User: The target is the CdiI immunity protein domain-containing protein from Phyllobacterium.

Target sequence: MKIPPEFPELCVWFDPQILAVSPEVEDEFDFALKHVTPQQQQVIKHFILDVLENVHDSKELNRIWQGANSNTRFDSDDGIRMYLEEIVRRID

Starting minibinder: SRKYPRYTLKVENVTDPLAQPAAVILNIKAKALNQRANFLENAEEEDEEEIKDLEKSYKEKEKDIEEEVEEYREKGVDVTVEVDGGTVTVTVTQ

Backbone model:
Amino acid sequence: MKIPPEFPELCVWFDPQILAVSPEVEDEFDFALKHVTPQQQQVIKHFILDVLENVHDSKELNRIWQGANSNTRFDSDDGIRMYLEEIVRRID
Amino acid sequence: SRKYPRYTLKVENVTDPLAQPAAVILNIKAKALNQRANFLENAEEEDEEEIKDLEKSYKEKEKDIEEEVEEYREKGVDVTVEVDGGTVTVTVTQ
């Protein structure tokens, strides 16, 4: 599955160090989403929904998350899926 | 000189609460810019319009980093910028 450039444009902002050094940031998802336009958010939402519906292979799911250019790491596929679901929930 | 230099974030003795966010935020912006540079260098036979859009994005990200550096300097954070060939080193100190 091809990763659109909008995906890492957003996901680079998922970084555990942000919450540690920026106490004014209350929600990592809201903070990240403000760095992309509403149009980019729609591209990202469509991509993530496609991943959640069609990507069942663990190797492919982890390749997609590696393409996110994010410092956030997960110990399981469920962690990745929960994160992707939360991103979609935040995009109208 | 390189058309799409990479930005490397270097951190030296950052214990000041004002400097810690600078180090994290500038590093994230550098990662985003460098990924754009990698796309541009590997876009051998991409659509000319797509390359033009990626170049515009790279320049906007570079400008955003320069503005962020100046904002932290105005807050008293010691940020230096050194250019060496195809690499721009941004150093955050204290």

Model: All structures and binding effects here are computed predictions, not experimental findings.

User: Is the P21N, V24L, A32G variant expected to keep, gain or lose binding?

Model: It is likely to lose a great deal. Binder Pro21 rests against target Val21, whereas Asn21 hydrogen-bonds to target Ser22. Leu24 keeps the same partners, and Gly32 gives up a faint touch on target Val12 and Asn69. Lost nonpolar contact and a helix-loosening glycine may both hurt. The starting design remains the template.

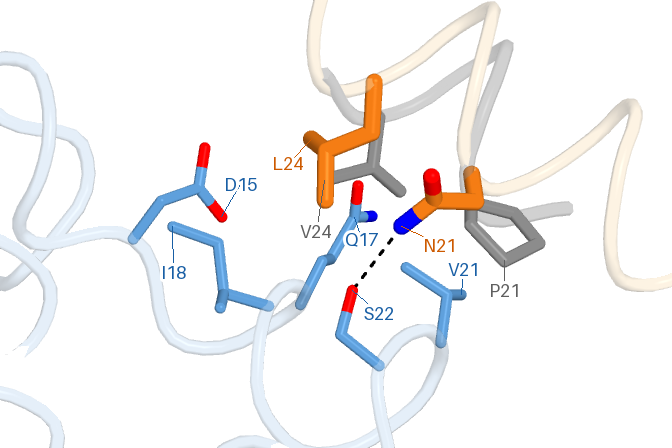
V24L and P21N near target Ile18, Val21 and Ser22, with old side chains gray, new ones orange and target residues blue. Here and below, any dashes link polar atoms that lie close in one sampled model; the text counts only contacts that most of the models share.

User: How would T8E, Q20E and V24L change the interaction?

Model: They are predicted to weaken it. Binder position 8 lies outside the interface, and positions 20 and 24 keep their partners. However, binder Pro21, Ile28 and Gln35 stop packing against target Val21, Asp15 and Asn69, respectively, suggesting that the first helix shifts.

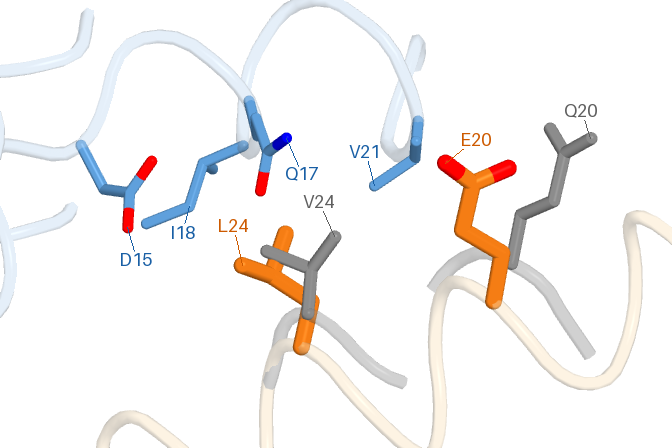
V24L and Q20E near target Gln17, Ile18 and Val21.

User: Evaluate I28A: better binder, worse binder, or equivalent?

Model: Worse, by prediction. Binder Ile28 nestles among target Val12, Trp13, Asp15 and Ile18. Alanine reaches only Trp13, probably leaving this largely hydrophobic patch underfilled.

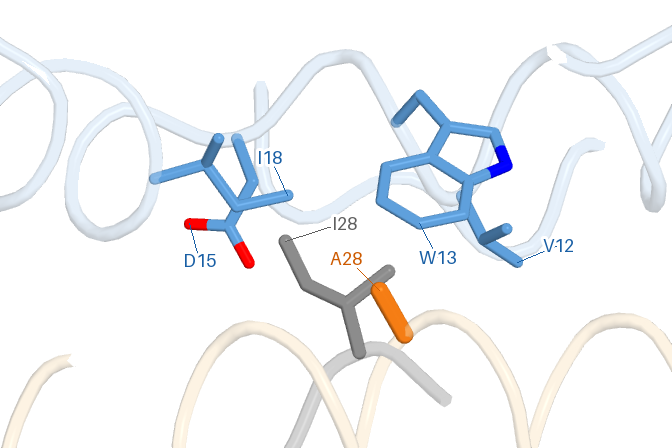
I28A with target Val12, Trp13, Asp15 and Ile18.

User: Does the I28M, K31Q, A32Y variant retain, exceed or fall short of the template's binding?

Model: It is expected to fall far short, with no reliable placement on the target. Two well-connected binder residues change, and tyrosine may crowd the spot where alanine grazes target Val12 and Asn69. These effects cannot be separated.

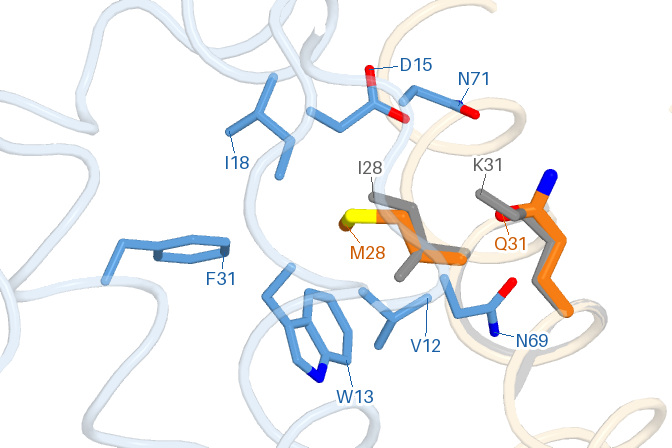
I28M and K31Q, overlaid on the template's pose, near target Val12, Trp13, Asn69 and Asn71.

User: Is the binder worse after V11T, P21D and K61V?

Model: Yes, predicted binding is much worse, and the docking is uncertain. Val61, in the binder's second helix, cannot replace lysine's salt bridge to target Glu9, and Asp21 puts a charge where proline meets target Val21. Either could matter more than binder position 11, a strand site without steady target contact.

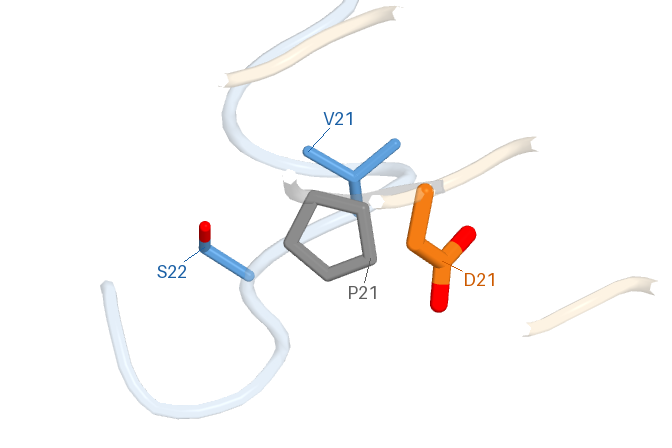
P21D beside target Val21 and Ser22.

User: Should K31G be avoided?

Model: Yes, modelled binding drops sharply, and no dependable complex emerges. Binder Lys31 lies against target Val12 and hydrogen-bonds to target Asn71 and the Asn69 backbone. Glycine removes that side chain and may also loosen the helix.

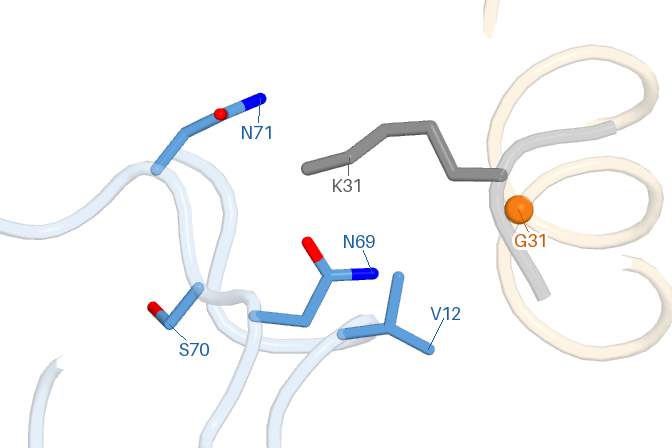
K31G with target Val12, Asn69 and Asn71.

User: Is K31N expected to keep, gain or lose binding?

Model: It is likely to lose heavily, again without a trustworthy pose. Asparagine can hydrogen-bond but is short and neutral, so lysine's reach, charge or both seem to matter.

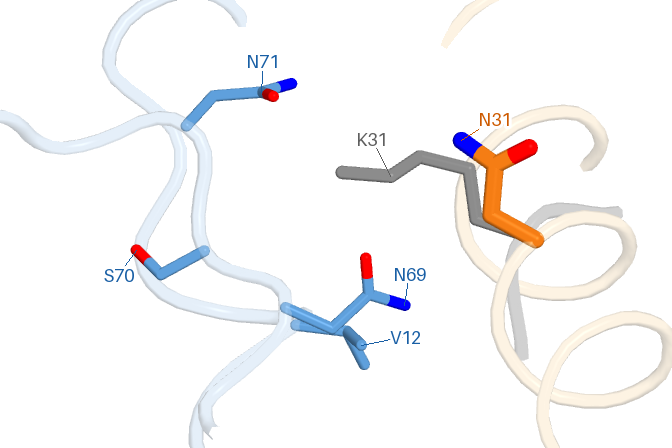
K31N with target Val12, Asn69 and Asn71.

User: How would Q35V change the interaction?

Model: It is predicted to strengthen it. Binder Gln35 touches target Pro8 and hydrogen-bonds to target Asn69. Valine instead sits against target Pro5, Pro8 and Glu9, and the proline rings plausibly suit a nonpolar neighbor. Binder Arg36 gains contacts, including a salt bridge to target Glu6, although Lys31 loses its bond to target Asn71. Q35V enters the template.

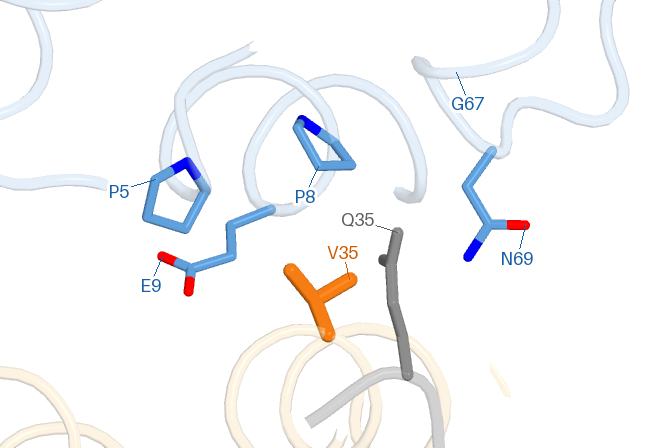
Q35V near target Pro5, Pro8, Glu9 and Asn69.

User: Evaluate I25M, A32V and F39D together: better, worse or equivalent?

Model: Far worse, as modelled. Met25 trades target Trp13 for Ile18 and Phe31, and Val32 leans on target Val12. Asp39 loses phenylalanine's contact with target Pro4 and Pro5, while binder Val35 loses its packing too. Uncovering the prolines is a plausible cause, though this round does not isolate it.

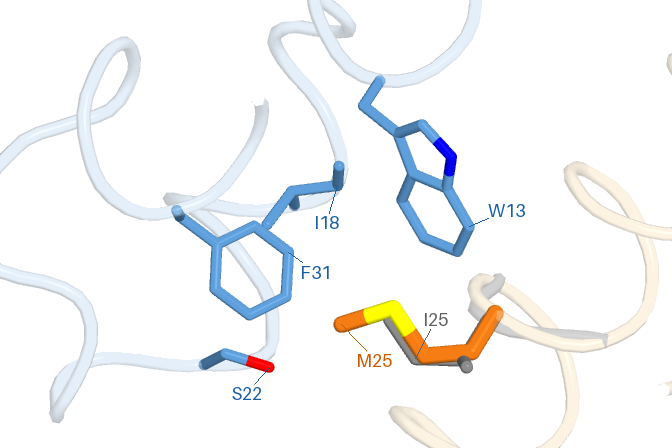
I25M near target Trp13, Ile18 and Phe31.

User: Does I25T retain, exceed or fall short of the template's binding?

Model: It is predicted to fall far short. Binder Ile25 touches target Trp13, while the smaller, more polar threonine makes no lasting contact. The salt bridge from binder Arg36 to target Glu6 also disappears. Position 25 seems to need hydrophobic bulk.

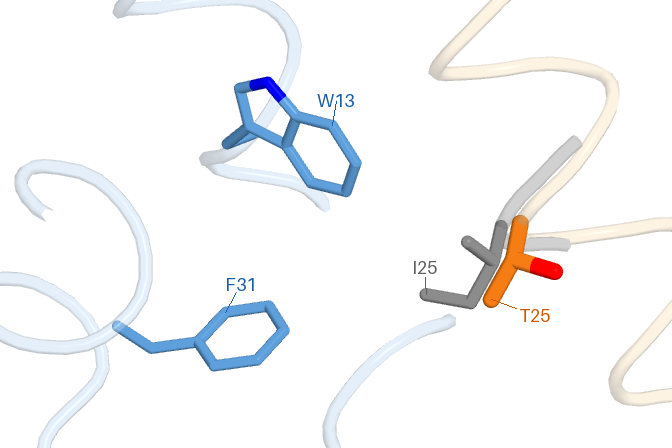
I25T with target Trp13 and Phe31.

User: Is the binder worse after R36S?

Model: No, it is expected to bind about the same. Binder Arg36 touches target Pro5 and forms salt bridges with Glu6 and Glu9. Serine just hydrogen-bonds to Glu9, while binder Leu18 picks up target Gln17. Those bridges appear dispensable, and the template stays.

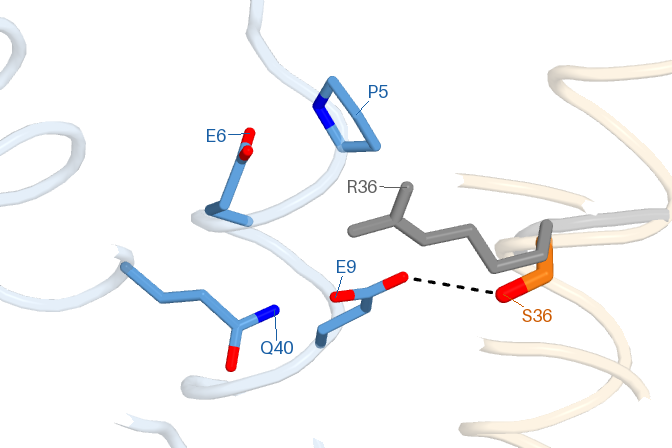
R36S near target Pro5, Glu6 and Glu9.

User: Should P21L be avoided?

Model: No, it boosts predicted binding and joins the template. Both residues lie against target Val21, so the contacts alone do not explain the gain. Leucine may fit more snugly or suit the helix better.

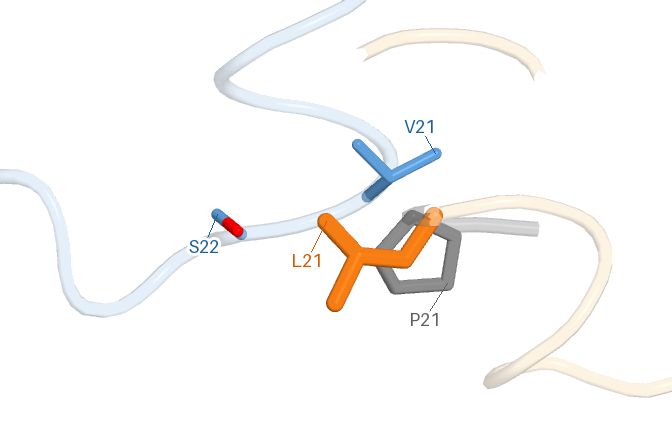
P21L beside target Val21 and Ser22.

User: Is the R36E, F39L, L54M variant expected to keep, gain or lose binding?

Model: A large loss is likely. Glu36 puts a like charge beside target Glu9 in place of a salt bridge. Leu39 only grazes target Pro5, where phenylalanine covers Pro4 and Pro5, and Met54 loses a faint Pro5 contact. Binder Val35 also sheds packing. Repulsion and poorer proline coverage probably outweigh the hydrogen bonds that binder Lys31 gains.

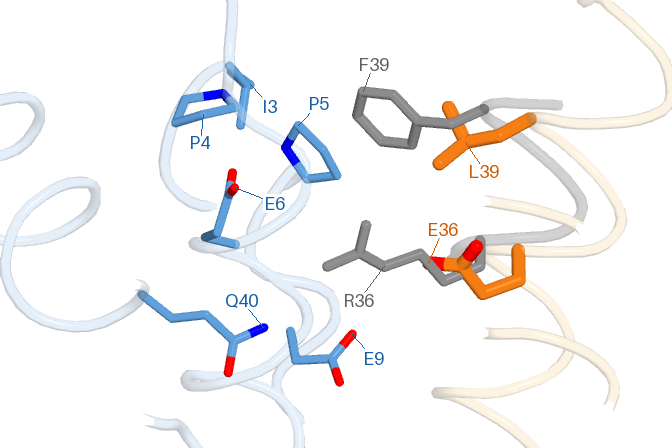
R36E and F39L near target Pro4, Pro5, Glu6 and Glu9.

User: How would I25Y change the interaction?

Model: Predicted binding hardly changes, so the template stays. Binder Ile25 now only brushes target Trp13, while tyrosine reaches target Trp13, Ile18, Val21 and Phe31 and hydrogen-bonds to Ser22. Why the added contacts bring no gain is unclear.

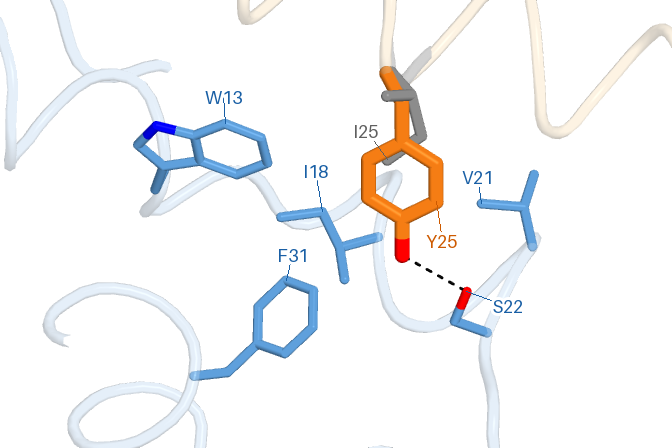
I25Y with target Trp13, Ile18, Val21, Ser22 and Phe31.

User: Evaluate I25Y, R36V and N42E together: better, worse or equivalent?

Model: Better, by prediction, and all three enter the template. Tyr25 makes the same contacts as in the previous round, Val36 touches target Glu9 without arginine's salt bridge, and position 42 stays off the interface. Binder Lys31 regains target Asn71, Leu54 settles against target Pro5, and Val35 trades target Pro5 and Glu9 for Asn69. Since I25Y alone is neutral, the gain seems to need at least one of its companions.

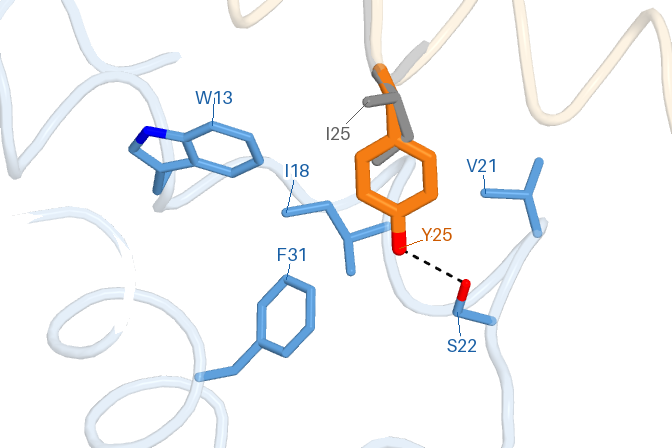
I25Y among target Trp13, Ile18, Val21, Ser22 and Phe31.

User: Does S57A retain, exceed or fall short of the template's binding?

Model: It is expected to retain it. Ser57, in the binder's second helix, hydrogen-bonds to target Glu9, and alanine loses that contact. The bond may add little because binder Lys61 also pairs with Glu9. The template keeps serine.

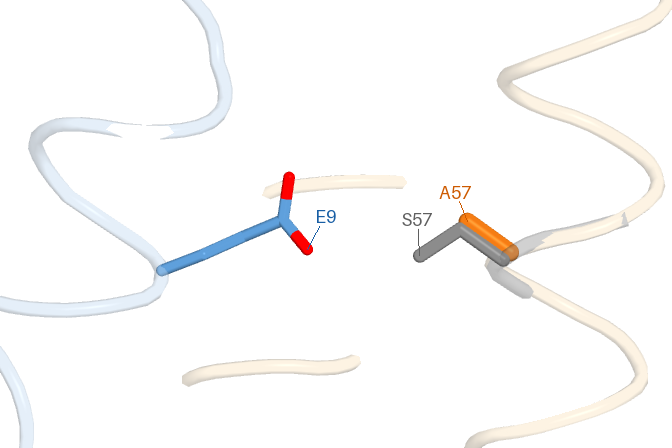
S57A beside target Glu9.

User: Which design is best overall?

Model: The one carrying P21L, I25Y, Q35V, R36V and N42E. It is predicted to bind far better than the start, with a confidently modelled interface.

Final sequence: SRKYPRYTLKVENVTDPLAQLAAVYLNIKAKALNVVANFLEEAEEEDEEEIKDLEKSYKEKEKDIEEEVEEYREKGVDVTVEVDGGTVTVTVTQ

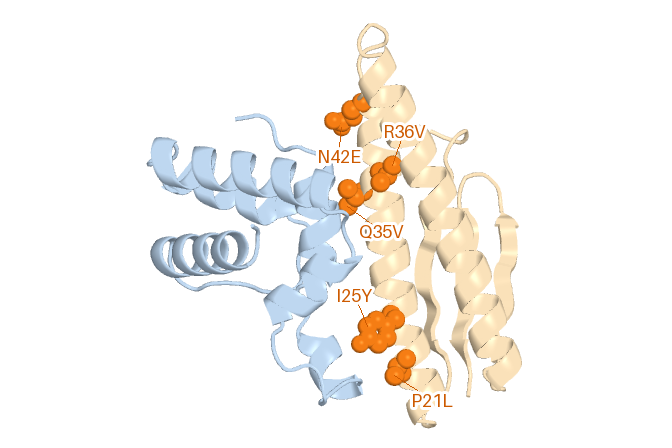
The final complex, with the target pale blue, the binder pale orange and mutated side chains as orange spheres.

User: What does this target want from a binder?

Model: The predictions favor a mostly nonpolar face on the binder's first helix. Leu21 meets target Val21, while Ile28 and a bulky residue at 25, isoleucine or tyrosine, cover the patch around target Trp13. Val35 and Phe39 cover the target's N-terminal prolines, though the support for Phe39 comes only from combined mutations.

The main polar anchor is binder Lys31, which reaches target Asn69 and Asn71. Binder Lys61 pairs with target Glu9, while position 36 tolerates arginine, serine or, in combination, valine.

The predictions disfavor threonine at binder position 25, alanine at 28 and short residues at 31. Less certainly, they also argue against acidic side chains at 21, 36 and 39.